Mutations in an antibody Fv modelled against an Escherichia coli fimbrial family protein

The site on this Escherichia coli fimbrial family protein posed a problem of mixed chemistry. Acidic and amide side chains lay among aromatic rings and a proline, so a binder had to cover nonpolar surface while supplying partners for any polar groups it buried.

Target sequence: MEFGNVFINKINGTNYRQDAKYTLSCGNKASDDLQMQLKGNTAVINGETVLSTNIAGLGVRIENAADNSLFAVGENTWTPFNFNTQPQLKAVPVKQSGVQLTPSEFNASLTMVVDYQ

Starting antibody Fv: VH: QVQLVQSGAEVKKPGESVKVSCKASGYDFTKYAIHWVRQAPGQGLEWMGWIRARSDSKQYNEKFKGRVTITADKSTSTAYMELSSLRSEDTAVYYCARMLSTETYWGQGTTVTVSS VL: DIQMTQSPSSLSASVGDRVTITCKASQNLNGALAWYQQKPGKAPKLLISSATTLASGVPSRFSGSGSGTDFTLTISSLQPEDFATYFCQQKFRYPRTFGQGTKVEIK

The two are predicted to dock like this:
């Protein structure tokens, strides 16, 4: 997914929010009781654990689409779910308070791992 | 039929470690997670963590992270829970379980007593 | 962590009585709630999954209801074998958390 042009002075934790879509297809699944892990490099931005970018002080917050609450990311963080009510996700750039950012391209990466509970 | 059979009762002193085993039979051990849950005398149930043997993935309750180690041996279809730096409040019955919404199976429980 | 609060902590009832046990969660569970029965010296037994779904082999006198944060287990006509402790468990997030239990005693 692409954020497009992101203006530094407009990064406020809500601007540039986008759907983070995924498709989960399961043939021969033995159970609807699943769980997911969102793996990637993390940083703490404004007290929350988010995906890190190549730019210090700039991260990507992963959110539950239903209420914009933080969705857990990290190596030892799993979220249980039912196949028929899969988590809907959003992504939004966030910057650490008091950090000056220089215009530059930024990226972050994320791997979703899904298993049975 | 699915069975989870645990190791026998243990008596330990504070500061020691205990390792409880859980042998699974009647299903593909690598397909589902094994969860560990404990119950202190007269108390409710407390979830400790899970392991999935196929991928060696696991998650611990942060309350126990640093003291609990959960492992699995695919060749024997056996999961293990080791709790270190034991305290008197660790006295409990320890259960392993397969916890799916349609079918939940529990081991018989292992009593661990920690006394000076 | 999601806090689970059961009411009452214990109750006494007669065979044939309707028994109601409640479970309140500190946040919306989206129906990811199970009920267990535990008899002394035994492991818990699953009664209800997904708040309302009766587990295989469980008598129809057991039923589950509720949504969001408020859930209820009902035994429509208490039987002598229903003397046990009952627990709710949320399955919405890790760590899994349980209610403190409700002990059902026969009068």
């Amino acid at each position: 997914m692409e954020f497009g042009n992101v203006f530094i002075n407009k990064i406020n934790g809500t601007n540039y929010r986008q759907d983070a879509k995924y498709t989960l297809s399961c043939g021969n699944k033995a159970s609807d009781d699943l769980q997911m892990q969102l793996k990637g490099n993390t940083a703490v931005i404004n007290g929350e654990t988010v995906l890190s970018t190549n730019i210090a002080g700039l991260g990507v917050r992963i959110e539950n689409a239903a209420d914009n609450s933080l969705f857990a990311v990290g190596e030892n963080t799993w979220t249980p779910f039912n196949f028929n009510t899969q988590p809907q996700l959003k992504a939004v750039p966030v910057k650490q308070s008091g950090v000056q950012l220089t215009p530059s391209e930024f990226n972050a990466s994320l791997t979703m791992v899904v298993d049975y509970q | 039929q699915v069975q989870l059979v645990q190791s026998g009762a243990e008596v330990k002193k504070p500061g020691e470690s205990v390792k409880v085993s859980c042998k699974a039979s009647g299903y593909d051990f690598t397909k589902y997670a094994i969860h560990w849950v404990r119950q202190a005398p007269g108390q409710g149930l407390e979830w400790m963590g899970w392991i999935r043997a196929r991928s060696d993935s696991k998650q611990y309750n942060e309350k126990f992270k640093g003291r609990v180690t959960i492992t699995a041996d695919k060749s024997t279809s056996t999961a293990y829970m080791e709790l270190s730096s034991l305290r008197s409040e660790d006295t409990a019955v320890y259960y392993c379980a397969r916890m799916l919404s349609t079918e939940t199976y529990w081991g018989q429980g292992t009593t661990v007593t920690v006394s000076s | 962590d999601i806090q689970m609060t059961q009411s009452p902590s214990s109750l006494s009832a007669s065979v044939g009585d309707r028994v109601t046990i409640t479970c309140k969660a500190s946040q919306n569970l989206n129906g990811a709630l199970a009920w267990y029965q535990q008899k002394p010296g035994k492991a818990p037994k699953l009664l209800i999954s997904s708040a309302t779904t009766l587990a295989s082999g469980v008598p129809s006198r057991f039923s589950g209801s509720g949504s969001g944060t408020d859930f209820t287990l009902t035994i429509s006509s208490l039987q002598p074998e229903d003397f046990a402790t009952y627990f709710c468990q949320q399955k919405f997030r890790y760590p899994r958390t349980f209610g403190q239990g409700t002990k059902v005693e026969i009068k």

Residues were numbered sequentially along each chain, without an antibody numbering scheme. All structures and binding outcomes were computational predictions, and none was measured.

In the starting model, heavy-chain Tyr32, Arg52 and Leu100 met target Tyr116, Asp115 and Gln117, respectively, and heavy-chain Ser101 hydrogen-bonded to target Asp33. Heavy-chain Trp50 and light-chain Tyr94 lay against target Gln35 and Trp78, with Tyr94 also reaching Pro80. Each mutant was made from and compared with the best design so far, called the template.

The heavy-chain mutation R52K, in CDR-H2, improved the modelled interface. Lysine kept the arginine's packing and salt bridge with target Asp115 and added a hydrogen bond to the backbone of target Tyr116. Nearby, heavy-chain Tyr32 gained contact with target Ser31 and Gln117, and heavy-chain Ala33 formed a backbone-to-backbone hydrogen bond with Gln117, although Ser101 lost a bond to Asp33. The smaller cationic group may have let the loops settle closer. This mutant became the template.

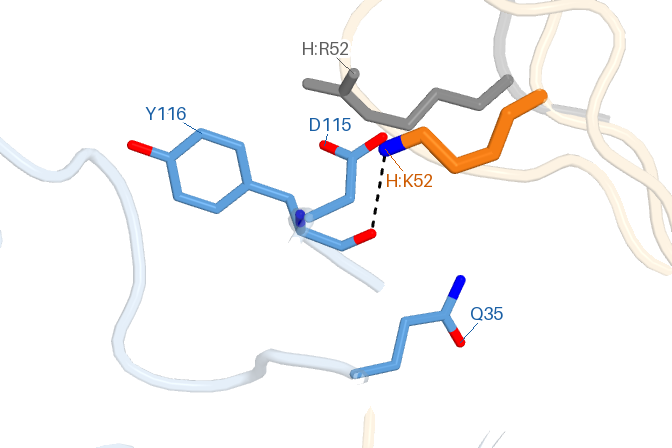
Heavy-chain R52K with target Gln35, Asp115 and Tyr116; in the close-ups the old side chain is gray, the new one orange and the target's residues blue. Here and below, any dashes link polar atoms that lie close in one sampled model; some don't hold up in repeat predictions, and the text doesn't count them.

A mutant combining heavy-chain Y32K with light-chain R93M ranked worse and was set aside. In CDR-H1, Tyr32 had packed against target Ser31, Tyr116 and Gln117, whereas lysine only grazed Ser31 and Gln117. In CDR-L3, methionine gave up the arginine's hydrogen bond to target Asn64 and its packing on Thr79, merely brushing Pro80. Losing either the broad ring or the polar arginine could have been responsible.

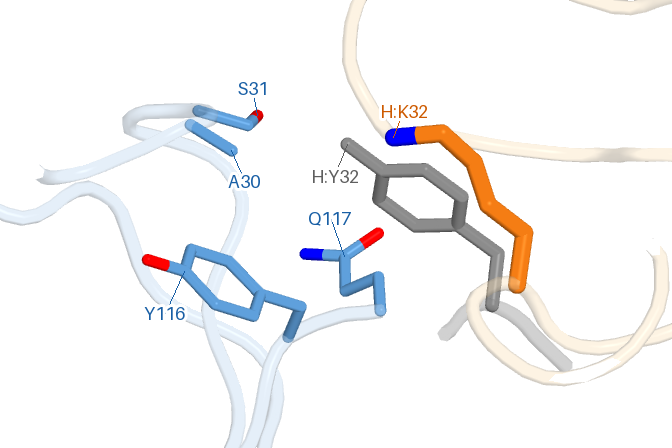
Heavy-chain Y32K with target Ala30, Ser31, Tyr116 and Gln117.

With heavy-chain S101T, in CDR-H3, the ranking was essentially unchanged. Threonine, like serine, hydrogen-bonded to target Gln117 through both backbone and side chain. The hydroxyl was preserved and the extra methyl group apparently fitted without adding anything, so the template kept serine.

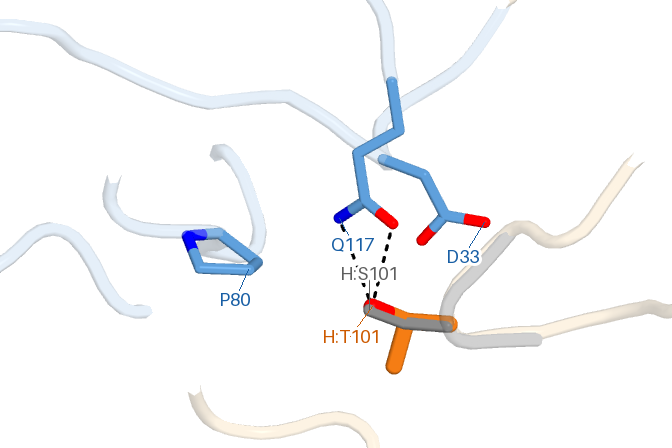
Heavy-chain S101T with target Asp33, Pro80 and Gln117.

When heavy-chain Y32F was paired with light-chain F92S, the modelled interface deteriorated. Phenylalanine still packed on target Ser31 and Tyr116, exchanging Gln117 for Ala30, while light-chain position 92 in CDR-L3 remained at the fringe of target Pro80. Heavy-chain Arg54 gained a salt bridge to Asp115, but heavy-chain Lys31 left Ala30 and light-chain Arg93 left Thr79. This mutant alone could not separate the loss of a hydroxyl from the loss of a ring, and neither mutation was kept.

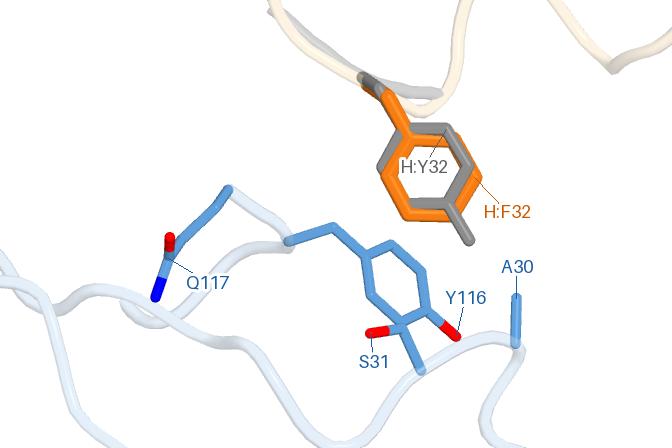
Heavy-chain Y32F with target Ala30, Ser31, Tyr116 and Gln117.

Heavy-chain T102D ranked worse than the template. This CDR-H3 threonine had packed against target Asp33 and hydrogen-bonded to it through backbone and side chain. Aspartate replaced those interactions with a negative charge beside another, and repulsion was the likely cause. Heavy-chain Lys31 and Tyr32 also lost their packing on target Tyr116, and the mutation was dropped.

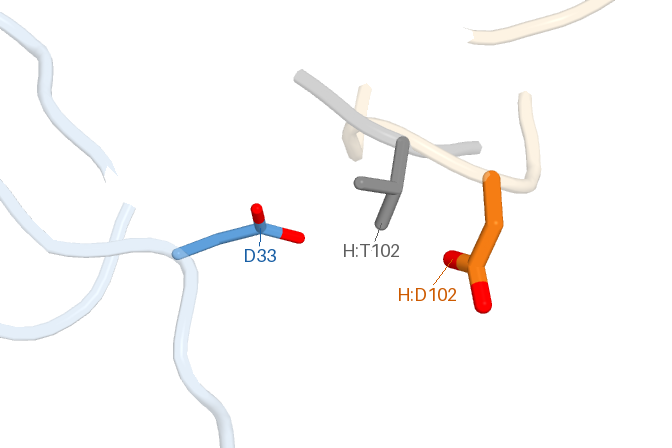
Heavy-chain T102D with target Asp33.

One position earlier, heavy-chain S101D caused a large deterioration in the modelled interface and was rejected. Aspartate maintained the serine's hydrogen bonds to target Gln117 and even added a backbone bond to Asp33, but it also brought its carboxylate close to that acidic residue. The hydrogen bonds apparently could not offset the like charges.

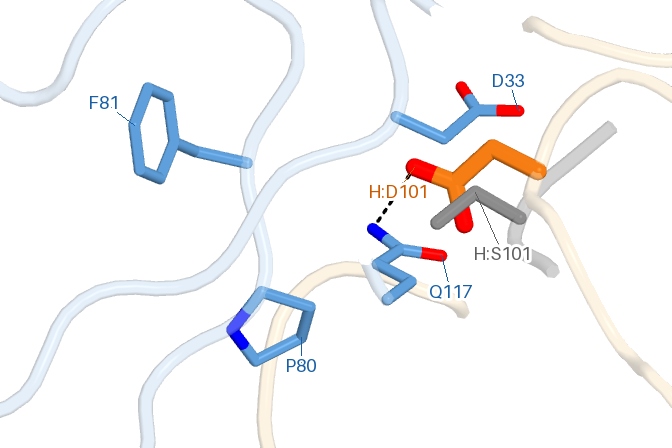
Heavy-chain S101D with target Asp33, Pro80, Phe81 and Gln117.

The heavy-chain M99V mutant ranked far worse and was discarded. Methionine had made only glancing contact with target Gln117, yet with valine no reliable binding pose was predicted. Target contacts did not explain this result. The methionine may have supported the shape of CDR-H3 in a way that a short, branched side chain could not.

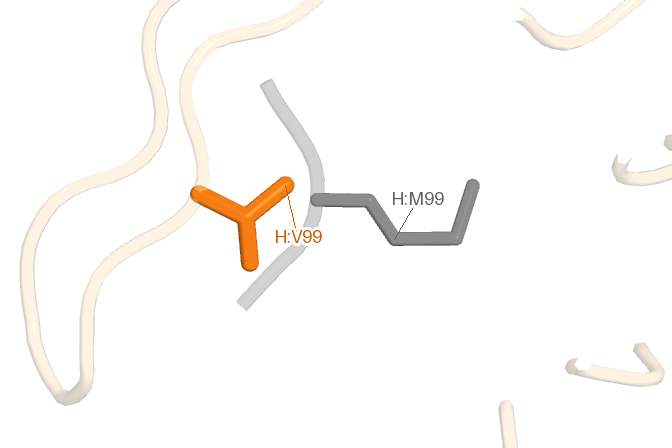
Heavy-chain M99V, with no target residue near enough to be drawn.

Light-chain F92Y left the modelled interface about as good as before. Both rings only skimmed target Pro80, and the added hydroxyl found no partner on the target. The template retained phenylalanine.

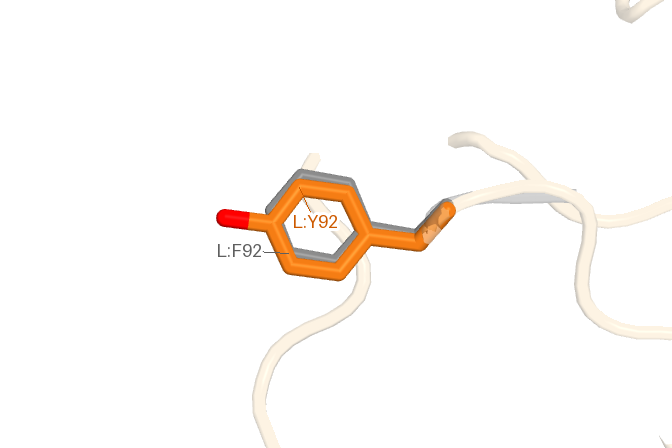
Light-chain F92Y, with no target residue near enough to be drawn.

Together, heavy-chain S101V and light-chain Y94M produced a mutant that ranked far worse. Valine packed on target Pro80 and Gln117 and kept the backbone hydrogen bond to Gln117, but had no hydroxyl for the side-chain bond. In CDR-L3, Tyr94 had hydrogen-bonded to target Gln35 and rested against Trp78 and Pro80, whereas methionine made no lasting contact. Heavy-chain Trp50 also lost Gln35, and heavy-chain Gln59 its bond to the Trp78 backbone. Either mutation could have contributed, and neither was carried forward.

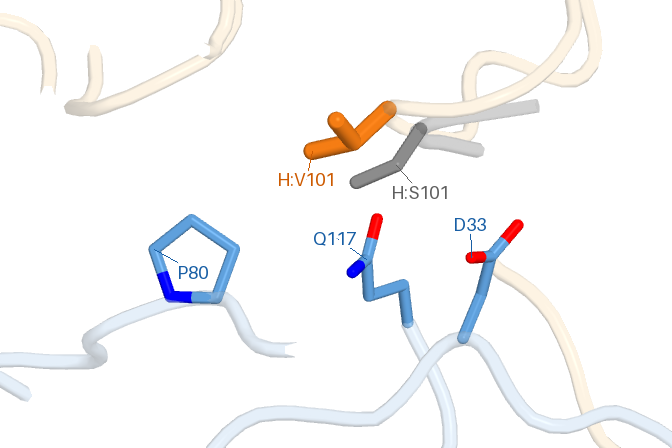
Heavy-chain S101V with target Asp33, Pro80 and Gln117.

The ranking held steady with heavy-chain S55T, in CDR-H2. Serine and threonine both sat at the margin of target Asp115. Neighbouring heavy-chain Arg54 gained a salt bridge to that aspartate without evident net benefit, and the template stayed as it was.

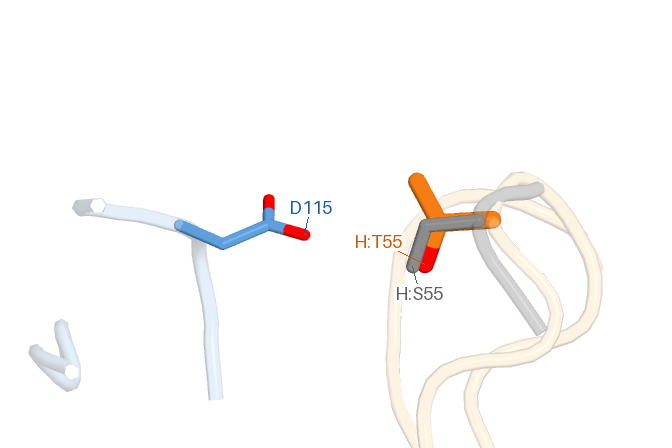
Heavy-chain S55T with target Asp115.

The modelled interface deteriorated sharply with light-chain Y94E, which was not kept. The tyrosine had engaged target Gln35, Trp78 and Pro80, but the glutamate mutant had no dependable pose from which to read new contacts. A flexible, charged side chain was probably a poor substitute for a ring on this largely nonpolar patch, consistent with the loss of contact by methionine at the same position.

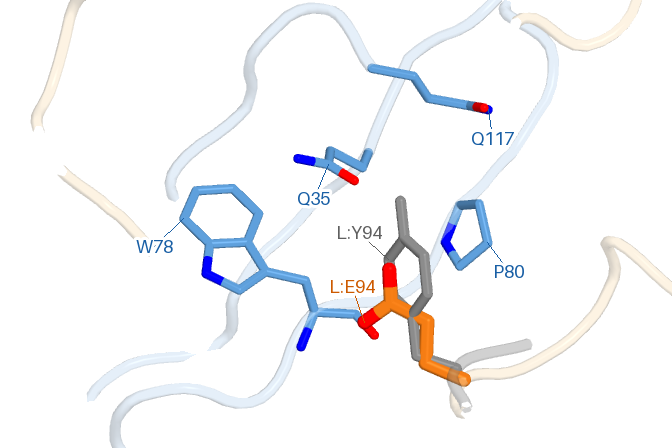
Light-chain Y94E, with the mutant laid onto the earlier design's pose, beside target Gln35, Trp78, Pro80 and Gln117.

Light-chain A32Y, in CDR-L1, ranked better. Alanine had made no consistent contact with the target, whereas tyrosine packed against target Pro80 and hydrogen-bonded to its backbone. Light-chain Phe92 now packed on Pro80 too, and light-chain Arg93 bonded to target Thr79 and the Trp78 backbone. Aromatic rings stack well on proline, and these gains apparently outweighed heavy-chain Trp50 losing Gln35 and Trp78. The mutant became the template, carrying heavy-chain R52K with it.

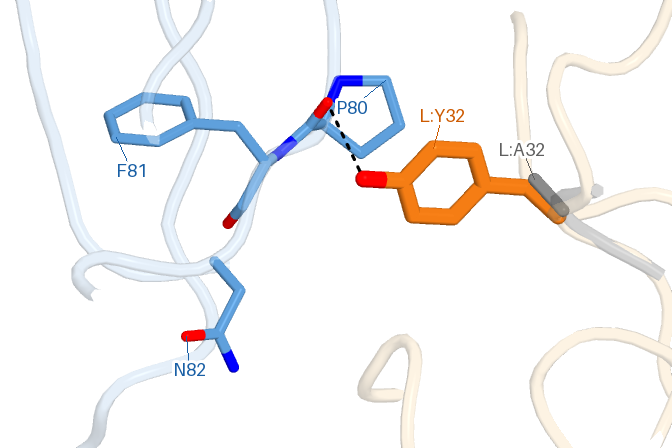
Light-chain A32Y, with the old binder laid onto the new pose, beside target Pro80, Phe81 and Asn82.

The heavy-chain pair Y32S and S101A ranked far worse than this template and was abandoned. Tyr32 had packed on target Ser31 and Tyr116 and bonded to the Ala30 backbone, while serine scarcely reached Gln117. Alanine at 101 packed on target Pro80 and kept the backbone bond to Gln117 but lost the side-chain bond. Heavy-chain Leu100 and Thr102 also lost contacts with target Asp33. Both loops seemed less well anchored, although the cost could not be divided between the mutations.

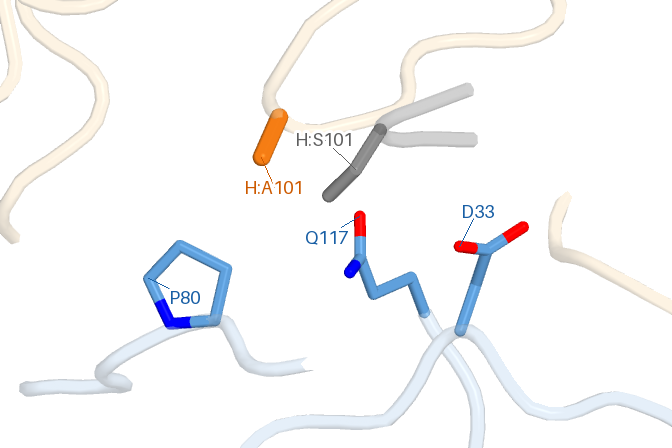
Heavy-chain S101A with target Asp33, Pro80 and Gln117.

Introducing heavy-chain K31I and A33N together, both in CDR-H1, improved the modelled interface. Isoleucine packed against target Tyr116 as lysine had, but without a charge. Asparagine preserved the alanine's backbone-to-backbone hydrogen bond with target Gln117 and added packing against it. A more hydrophobic neighbour for the ring or a closer fit around the glutamine could have explained the gain, as neither mutation was tested alone. Both entered the template.

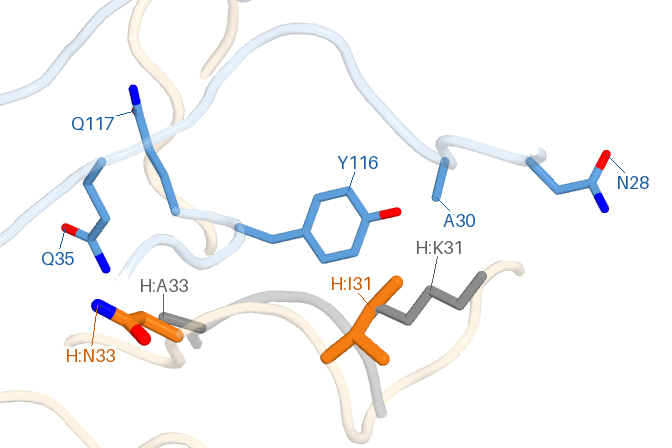
Heavy-chain K31I and A33N with target Asn28, Ala30, Gln35, Tyr116 and Gln117.

With heavy-chain S101R, the modelled interface deteriorated greatly, so serine was retained. The antibody adopted a different pose, in which arginine packed on target Tyr116 and Gln117 without the serine's hydrogen bonds to Gln117. Although a positive charge might have been expected to suit nearby target Asp33, no such salt bridge appeared. The long side chain probably did not fit where serine and threonine had.

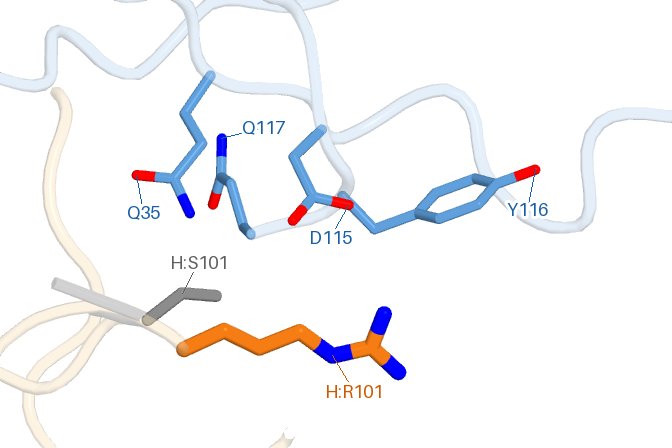
Heavy-chain S101R, with the old binder laid onto the new pose, beside target Gln35, Asp115, Tyr116 and Gln117.

Heavy-chain Y32F on its own ranked about level with the template and was not adopted. Phenylalanine lost the hydrogen bond to the target Ala30 backbone and the contact with Gln117, but packed on Ala30, Ser31 and Tyr116. The ring therefore seemed to matter more than its hydroxyl. This also pointed to light-chain F92S as the likelier cause of the earlier pair's decline, although the templates differed.

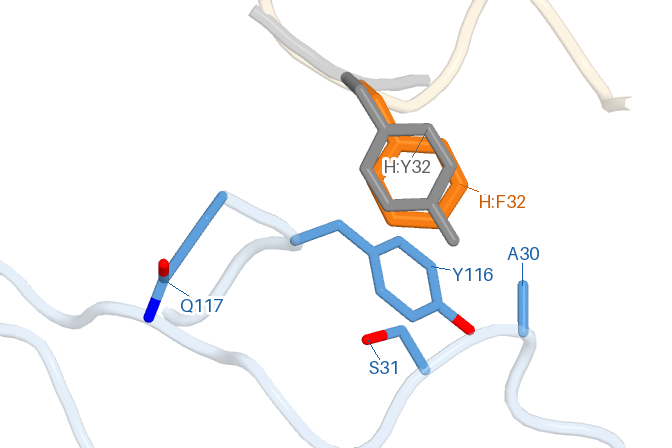
Heavy-chain Y32F with target Ala30, Ser31, Tyr116 and Gln117.

The best design carried heavy-chain K31I, A33N and R52K with light-chain A32Y. It ranked far better than the starting antibody, and its interface was predicted with confidence.

Final design: VH: QVQLVQSGAEVKKPGESVKVSCKASGYDFTIYNIHWVRQAPGQGLEWMGWIKARSDSKQYNEKFKGRVTITADKSTSTAYMELSSLRSEDTAVYYCARMLSTETYWGQGTTVTVSS VL: DIQMTQSPSSLSASVGDRVTITCKASQNLNGYLAWYQQKPGKAPKLLISSATTLASGVPSRFSGSGSGTDFTLTISSLQPEDFATYFCQQKFRYPRTFGQGTKVEIK

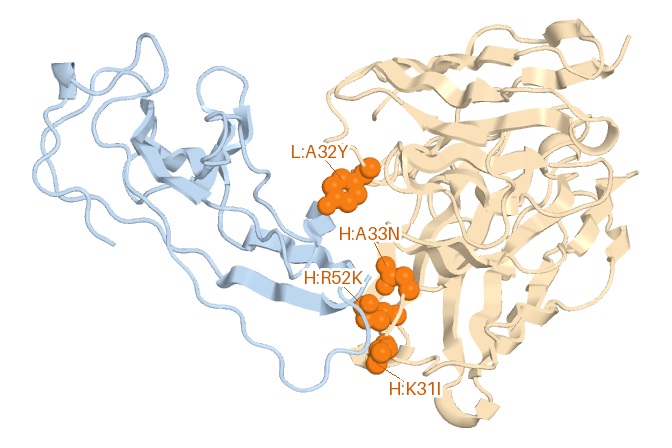
The final complex, with the target in pale blue, the binder in pale orange and the side chains that differ from the start as orange spheres.

Overall, the predictions favored a binder that held both the target's Asp115 to Gln117 segment and its Trp78 to Pro80 patch. On the heavy chain, this meant lysine at 52 for Asp115 and the Tyr116 backbone, an aromatic ring at 32 against Ser31 and Tyr116, and isoleucine at 31 with asparagine at 33 as a pair. CDR-H3 fared best with methionine at 99, a small hydroxyl-bearing residue at 101 for Gln117, and threonine at 102 for Asp33. On the light chain, the models favored tyrosines at 32 and 94 against Pro80 and Trp78, with more tentative support for a ring at 92 and arginine at 93. They disfavored acidic residues near target Asp33, a long side chain at heavy-chain 101, valine at heavy-chain 99, and non-aromatic replacements for heavy-chain Tyr32 or light-chain Tyr94.